# Side-chain swaps in a nanobody against Coenzyme PQQ synthesis D

The target is Coenzyme PQQ synthesis D from Thermoanaerobacterium.

Target sequence: MRYKKNNYVFIRKENDEEYLLYNSKKNETLLMNDIGYIIFEFAIKYENLDDIIYNVCKFTGDDIDSAKYTIKNFIDELIDKEIIIKVEKYE

Starting nanobody, numbered sequentially along the chain: EVQLQASGGGFVQPGGSLRLSCAASGASSDTSTMGWFRQAPGKEREFVSAINIGPLKGHYYADSVKGRFTISRDNSKNTVYLQMNSLRAEDTATYYCAWWDSFFPSVEPRYWGQGTQVTVSS

Modelled complex:
């Protein structure tokens, strides 16, 4: 399963730890911390959930078994808030 | 349903420290967030700090408290702490524990605790 950033979402880095997300379609602003941003970046970079989880945990130093469901649930919330969109994998 | 019990407020002189605690009871999801707001007399309630529930422990701070306040949590006790250092008169407020059913504390909190008073005065 592959994801891409919703074209209506704009992201601005506010400082080393925080990002503002503006969804222009929904006229909504969200504040995202640096951990959330890493999960977002890796979600649109890697081709499947297992690779996303592995690379997030490699970057953060967290144990995969303890963090995998949190990462998945965060990705599901990114989809629910229309920050990222599922795309069909293609060759 | 989540119930929140805040404690740890008190009277302190400027430059002093206090630690607030917020204990949550009830089931939680690992995309939930806990944190703190404060309200001084005659002012609007304002965001102070928040921390994501779960092992990743992402956090947020209002600019006015960054570097002086530290949020943390104890997973085994489902408790969030706010360590407040270098307190100033401007920090005087009622502090409210809050809970979000979201990773993002910029949505309105789902649950509020009762306030705990922090008074910083000579």
């Amino acid at each position: 399963m592959r994801y891409k950033k919703n074209n209506y979402v704009f992201i601005r880095k506010e400082n080393d730890e925080e990002y503002l997300l503006y969804n222009s379609k929904k006229n909504e602003t969200l504040l995202m911390n640096d951990i959330g941003y890493i999960i977002f970046e890796f979600a649109i970079k890697y081709e499947n959930l297992d690779d996303i989880i592995y690379n997030v945990c490699k970057f953060t130093g967290d144990d995969i078994d303890s963090a995998k469901y949190t990462i998945k649930n965060f990705i599901d919330e990114l989809i629910d808030k229309e920050i990222i969109i599922k795309v069909e994998k293609y060759e | 349903e989540v119930q929140l019990q805040a404690s740890g407020g008190g009277f302190v002189q400027p430059g002093g420290s206090l630690r607030l605690s917020c204990a949550a009871s009830g089931a939680s999801s690992d995309t939930s967030t806990m944190g703190w707001f404060r309200q001084a007399p005659g002012k609007e309630r304002e965001f102070v700090s928040a921390i994501n529930i779960g092992p990743l422990k992402g956090h947020y701070y209002a600019d006015s408290v960054k570097g002086r306040f530290t949020i943390s949590r104890d997973n085994s006790k489902n408790t969030v702490y706010l360590q407040m250092n270098s307190l100033r008169a401007e920090d005087t407020a009622t502090y409210y524990c809050a809970w979000w059913d979201s990773f993002f504390p910029s949505v309105e909190p789902r649950y509020w605790g009762q306030g705990t008073q922090v008074t910083v005065s000579s």

Every structure and outcome here is a computed prediction, and none is a laboratory measurement.

1. Phe104→Tyr adds a hydroxyl to a CDR3 ring that rests against target Leu30, Met32, Phe74, Glu77 and Lys81. Is this candidate a predicted improvement or a regression over the starting nanobody? A large regression. Tyrosine loses touch with target Met32 and Phe74, suggesting that its polar tip fits this hydrophobic patch poorly.

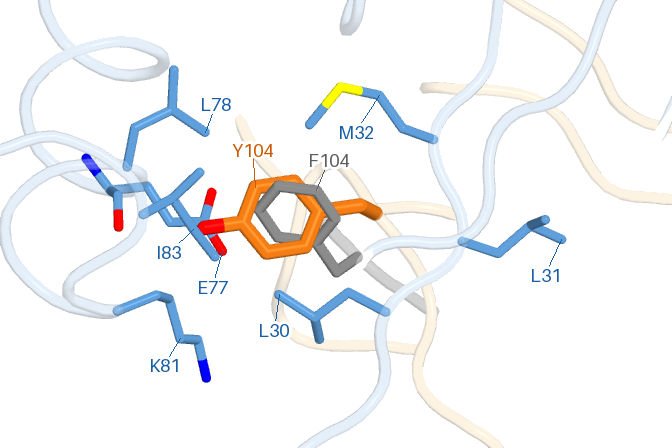
Phe104→Tyr is shown with the old side chain gray, the new one orange, and target residues including Leu30, Met32 and Lys81 blue. Dashes in these pictures mark polar contacts in a single prediction; the text goes by what most predictions agree on, which may be fewer bonds.

2. Asp30→Ser/Thr31→Ser/Phe104→Tyr pairs the same tyrosine with swaps in CDR1, where Asp30 hydrogen-bonds to target Thr70 and Thr31 touches target Asn73. Does this do anything to predicted binding? Yes, it weakens it greatly. The nanobody cannot be placed reliably, and since the tyrosine is damaging alone, the serines cannot be judged.

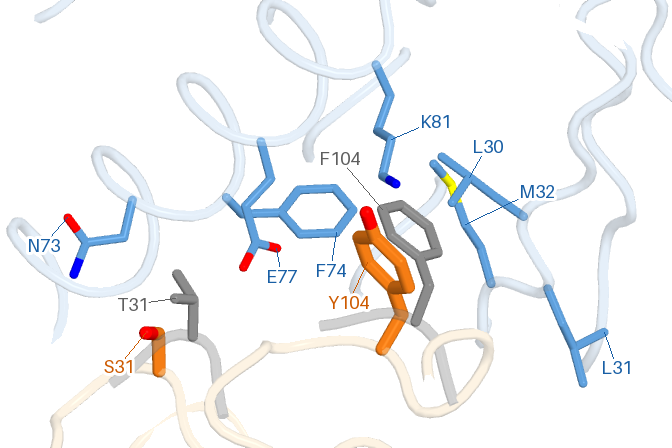
Phe104→Tyr and Thr31→Ser appear with target Leu30, Met32, Asn73 and Phe74.

3. Asp30→Glu lengthens the CDR1 acid that hydrogen-bonds to target Thr70. Does it damage the interface? No, it is predicted to benefit binding, and this candidate becomes the current lead. The glutamate only grazes target Tyr69 and Asn73, and binder Thr31 loses its packing against that asparagine, so the contacts do not explain the gain.

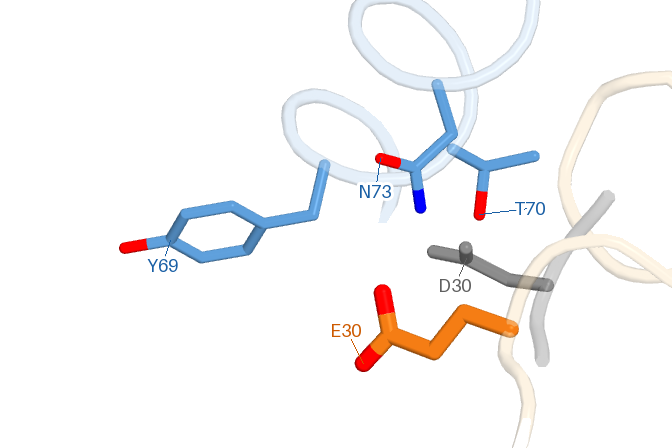
Asp30→Glu is shown beside target Tyr69, Thr70 and Asn73.

4. Phe103→Met/Phe104→Leu/Pro105→Ile changes a stretch of CDR3. In the current lead, Phe103 meets target Thr70, Asn73, Phe74 and Glu77, Phe104 covers the patch around target Met32, and Pro105 brushes target Leu31. Should these swaps go into affinity maturation? Yes; they boost modelled binding, and all three join the current lead. Met103 touches target Phe74, Leu104 lies against target Leu30, Met32 and Phe74, and Ile105 packs and forms a backbone hydrogen bond with target Leu31. Binder Glu30 also gains a hydrogen bond to target Thr70, though some polar contacts elsewhere disappear. Replacing proline frees a backbone NH, which may help the loop pair with the target strand, but this candidate cannot apportion the credit.

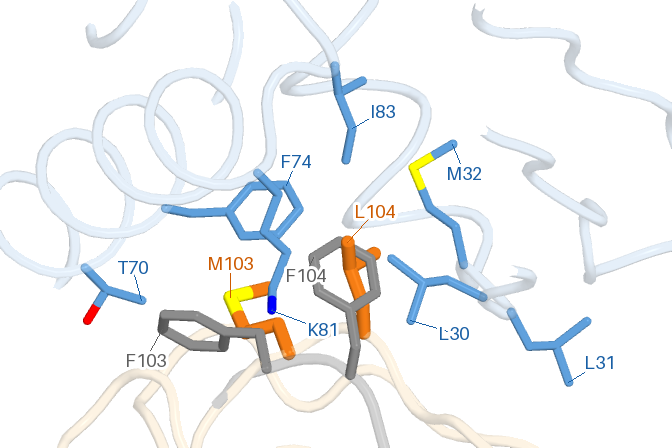
Phe103→Met and Phe104→Leu appear with target Leu30, Met32, Thr70 and Phe74.

5. Leu56→Glu/Asp101→Thr/Ser106→Asn alters two loops. Leu56 in CDR2 nestles against target Ile35, Asp62 and Thr70, while in CDR3 Asp101 skims target Glu77 and Ser106 skims target Thr29 and Leu30. Would adopting this candidate improve the current lead? No, it is a large predicted setback, with no dependable binding pose. An acid beside target Ile35 and Asp62 is a plausible cause, though any of the swaps could contribute.

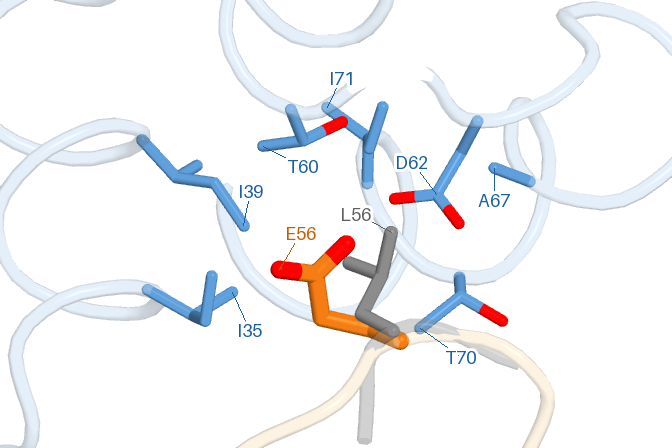
Leu56→Glu is laid onto the earlier design's pose near target Ile35, Asp62 and Thr70.

6. Glu30→Trp/Gly58→Tyr/Leu104→Pro replaces the acid bonded to target Thr70, a CDR2 glycine just reaching target Asn33 and Ile35, and the leucine on target Leu30, Met32 and Phe74. Is this an improvement or a regression in modelled binding? A large regression. No clear pose emerges. Two bulky rings and a backbone-constraining proline could each disturb the fit.

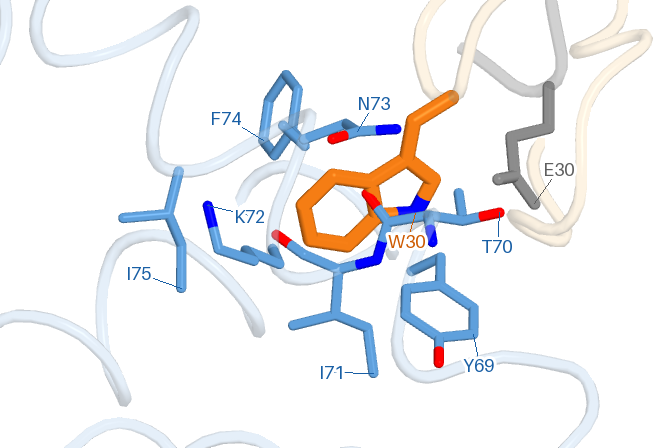
Glu30→Trp is overlaid on the earlier design's pose beside target Tyr69, Thr70 and Asn73.

7. Thr31→Arg puts a long, positive side chain where CDR1 tucks against target Thr70, Asn73 and Phe74. Does it affect predicted binding at all? Yes, it weakens it. Arginine finds no lasting partner on the target, so the compact threonine probably suits this helix surface better.

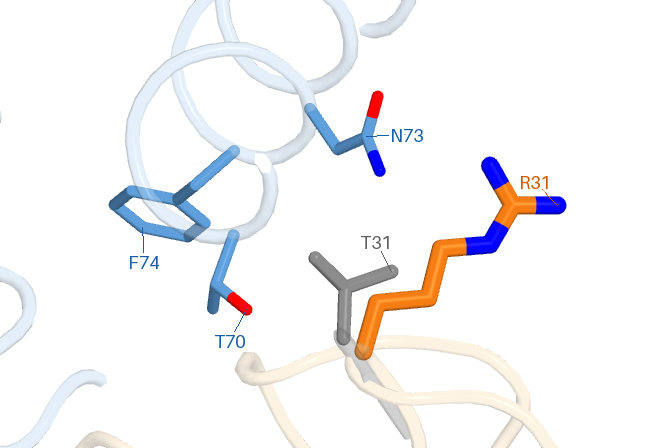
Thr31→Arg is shown with target Thr70, Asn73 and Phe74.

8. Ile105→Leu moves the branch point of the CDR3 residue that packs and pairs backbones with target Leu31. Does this harm the interface? No, binding is expected to hold about level, and the current lead keeps isoleucine. Leucine makes both of the same contacts, which likely explains the tie.

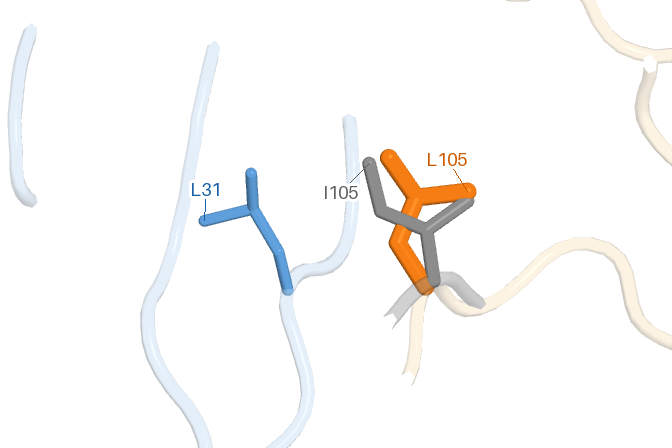
Ile105→Leu appears next to target Leu31.

9. Ser106→Tyr enlarges a CDR3 residue in faint contact with target Thr29 and Leu30. Does it belong in affinity maturation? No; it undermines predicted binding. Tyrosine leans on target Leu30 and Lys81 and hydrogen-bonds to target Glu77 and Lys81. These added contacts leave the decline unexplained.

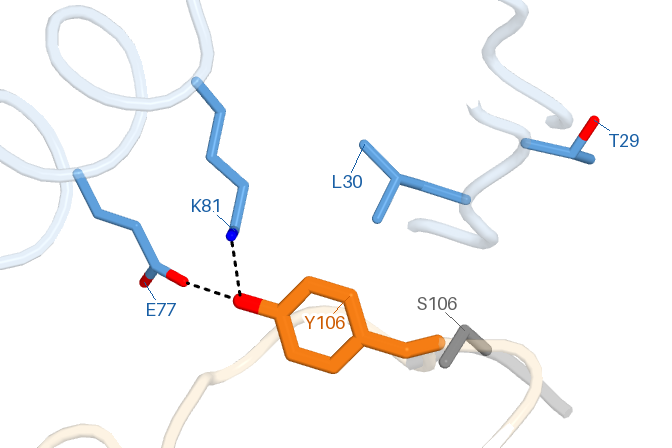
Ser106→Tyr is shown among target Thr29, Leu30, Glu77 and Lys81.

10. Glu30→Ser/Leu104→Phe/Ile105→Arg changes the binder's partners for target Thr70, the patch around target Met32, and target Leu31, respectively. Would this candidate be an upgrade on the current lead? No, it is a major computed setback, and its position on the target is uncertain. Arginine may sit poorly against a hydrophobic leucine, but its effect is not isolated.

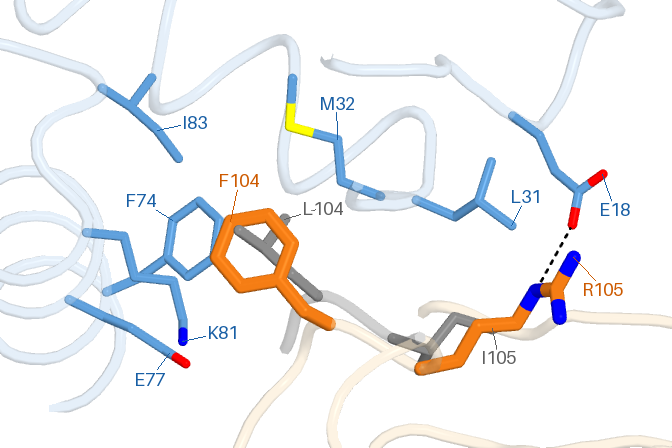
Leu104→Phe and Ile105→Arg appear with target Glu18, Leu31, Met32 and Phe74.

11. Asn52→Asp turns a CDR2 amide that hydrogen-bonds to target Asn33 into an acid. Does predicted binding improve or regress? It regresses. A hydrogen bond to the same residue survives, so the cost may lie in partly burying a negative charge.

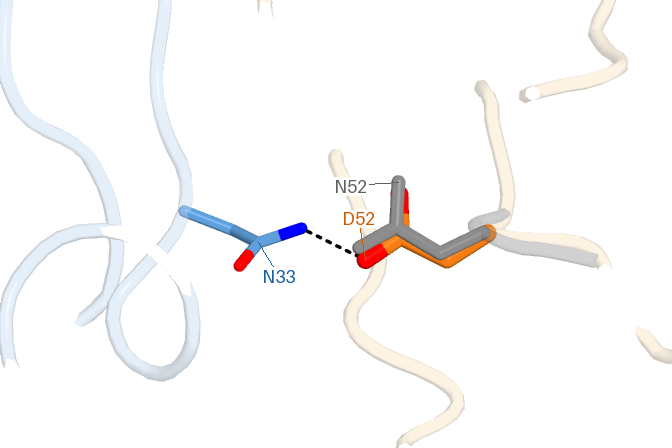
Asn52→Asp is shown beside target Asn33.

12. Asp101→Gly removes a CDR3 side chain at a position that hardly reaches target Glu77. Does that do anything to modelled binding? Yes, it weakens it sharply. Glycine makes no consistent target contact, but so small a change in contact cannot explain the drop. The aspartate may instead support the loop's shape.

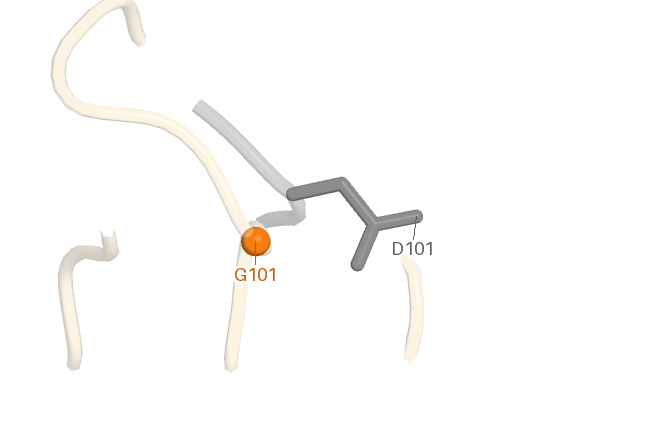
Asp101→Gly is shown with no target residue close enough to draw.

13. Gly58→Asn adds a side chain where CDR2 lightly touches target Asn33 and Ile35. Does it damage the interface? Yes, predicted binding suffers badly. Asparagine packs against both and hydrogen-bonds to target Asn33, but binder Tyr60 loses its bond to the backbone of target Leu31, and binder Thr31 trades target Phe74 for Glu77. The added bulk may shift how the nanobody sits.

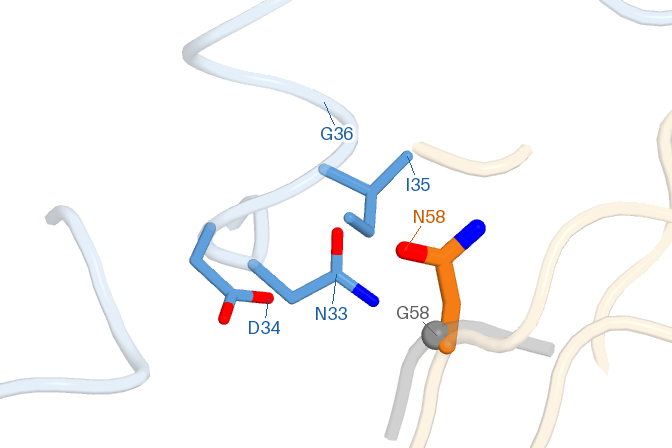
Gly58→Asn appears with target Asn33, Asp34, Ile35 and Gly36.

14. Ile105→Trp places a large aromatic ring at the CDR3 position paired with target Leu31. Should it go forward into maturation? No; expected binding falls steeply, and no trustworthy pose is found. Since isoleucine and leucine perform alike here, tryptophan is probably too big to let the backbones meet.

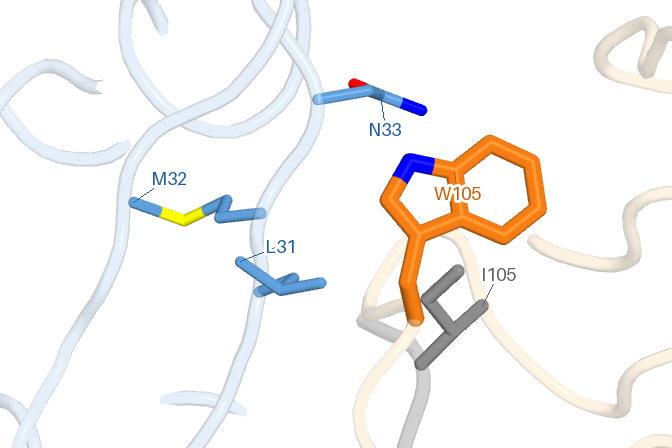
Ile105→Trp is shown near target Leu31, Met32 and Asn33.

15. Leu104→Phe restores the original CDR3 ring where leucine touches target Leu30, Met32 and Phe74. Would this reversal improve the current lead? No, it is a predicted setback. Phenylalanine keeps those partners and adds target Glu77, Leu78, Lys81 and Ile83. This single swap shows that leucine is preferred in the present loop, perhaps because a smaller side chain seats more easily.

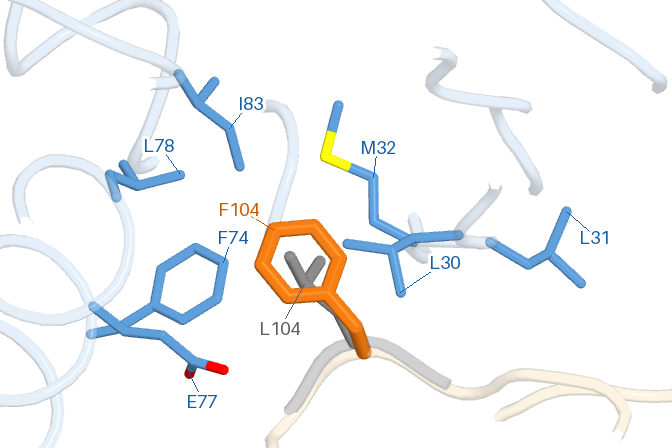
Leu104→Phe appears among target Leu30, Met32, Phe74, Leu78 and Ile83.

16. Glu30→Ser/Pro55→Leu/Leu56→His changes three binder residues around target Thr70. Pro55 also touches target Ala67, and Leu56 touches target Ile35 and Asp62. Is the computed result an improvement or a regression? A large regression. Serine keeps the hydrogen bond to target Thr70 and the new leucine adds target Ile71, while histidine bonds to target Asp62 but leaves Ile35 and Thr70. Lost hydrophobic packing or lost proline rigidity could be responsible, and the two cannot be separated here.

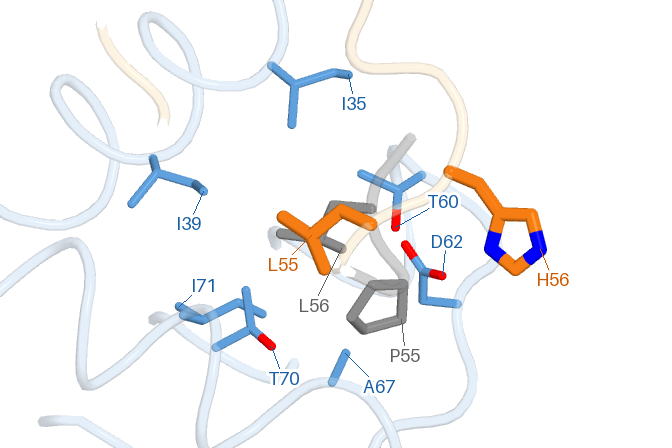
Pro55→Leu and Leu56→His are shown with target Ile35, Asp62, Ala67 and Thr70.

17. Ser102→Thr adds a methyl group to the CDR3 residue that hydrogen-bonds to target Glu77. Does it change predicted binding at all? Yes, it weakens it greatly. The hydrogen bond persists, so the contacts offer no clear cause. A branched side chain may crowd the loop or restrict its backbone.

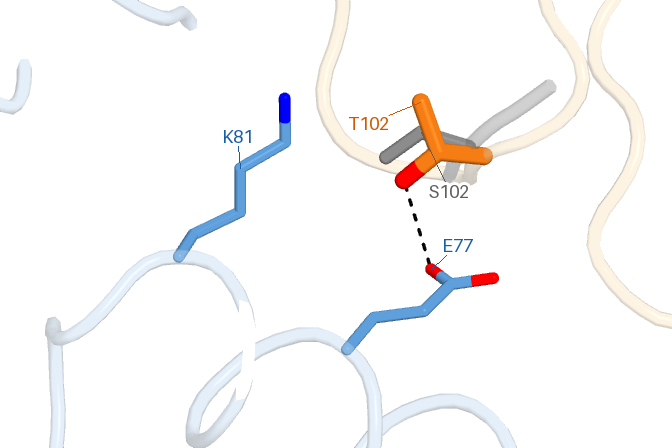
Ser102→Thr appears beside target Glu77 and Lys81.

18. Ser102→Gly removes the side chain from that same partner of target Glu77. Does this hurt the interface? No, binding is predicted to benefit, and glycine enters the current lead. It scarcely touches target Glu77, but the backbones of binder Met103 and Leu104 now hydrogen-bond to that acid. Binder Leu104 also exchanges target Leu30 for Leu21. Glycine probably lets the loop turn its backbone toward the acid, which fits the preference for glycine over serine over threonine.

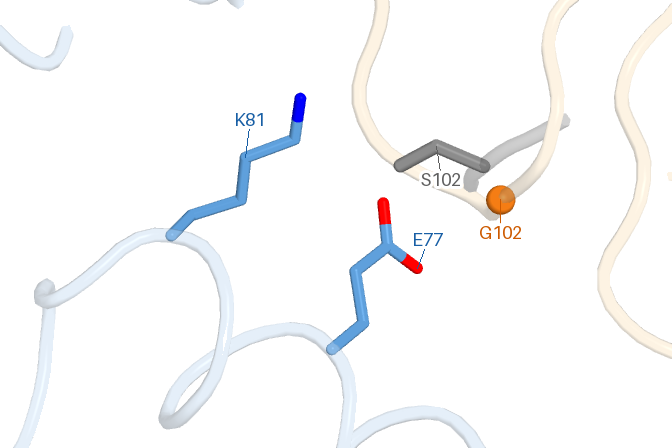
Ser102→Gly is shown with target Glu77 and Lys81.

19. Leu56→Ser puts a small polar residue where CDR2 rests on target Ile35, Asp62 and Thr70. Should it go into affinity maturation? No; it severely undermines modelled binding, leaving no reliable pose. Leucine's hydrophobic bulk likely anchors this loop, consistent with the poor results of the combined swaps carrying glutamate or histidine here.

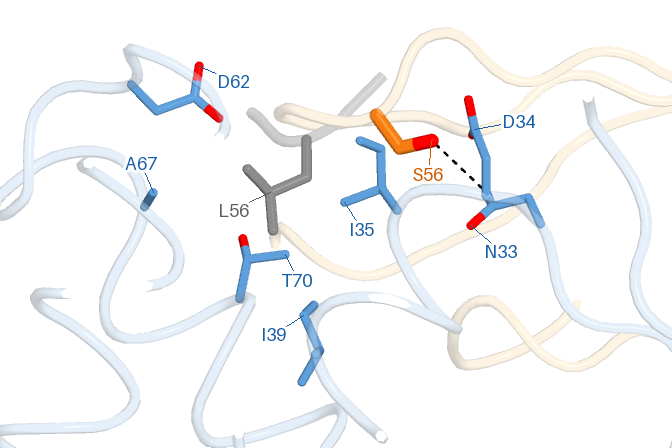
Leu56→Ser appears among target Ile35, Ile39, Asp62 and Thr70.

The best design overall carries Asp30→Glu/Ser102→Gly/Phe103→Met/Phe104→Leu/Pro105→Ile. It is predicted to bind far better than the starting nanobody, with a confidently modelled interface.

Final sequence: EVQLQASGGGFVQPGGSLRLSCAASGASSETSTMGWFRQAPGKEREFVSAINIGPLKGHYYADSVKGRFTISRDNSKNTVYLQMNSLRAEDTATYYCAWWDGMLISVEPRYWGQGTQVTVSS

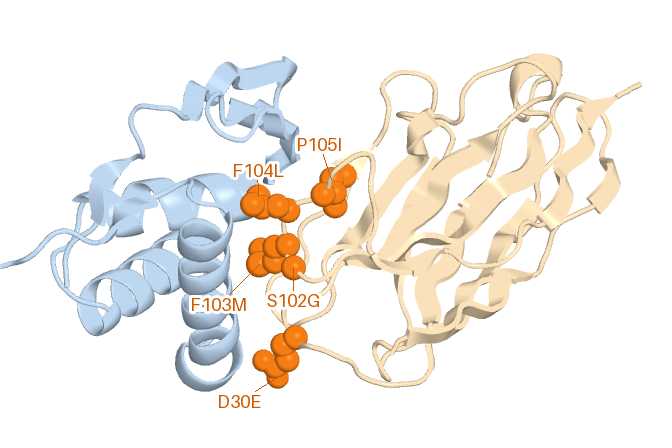
The whole final complex shows the target in pale blue and the binder in pale orange, with side chains that differ from the start as orange spheres.

Against this target, the predictions favor a CDR3 that combines backbone hydrogen bonds with medium-sized hydrophobic side chains. Glycine suits binder position 102, allowing, it seems, the next two residues to bond to target Glu77. Binder Met103 and Leu104 cover target Phe74, with the leucine also on target Met32, although the methionine is never tested alone. Isoleucine or leucine at binder position 105 pairs with target Leu31.

Elsewhere in the binder, the predictions favor hydrophobic Leu56 against target Ile35, neutral Asn52 at target Asn33, and Glu30 and compact Thr31 along the helix bearing target Thr70. Binder Pro55 rests on that helix too, while framework Tyr60 and Tyr61 hold the target strands at Leu31 to Asn33 and at Glu18. Binder Gly58 and Asp101 are best kept despite their minimal contact.

The binder swaps to avoid are aromatic rings at positions 104 to 106, threonine at 102, arginine at 31, an acid at 52 and a small polar residue at 56. Larger side chains often add contacts here while lowering predicted binding, so a close fit appears to matter more than reach.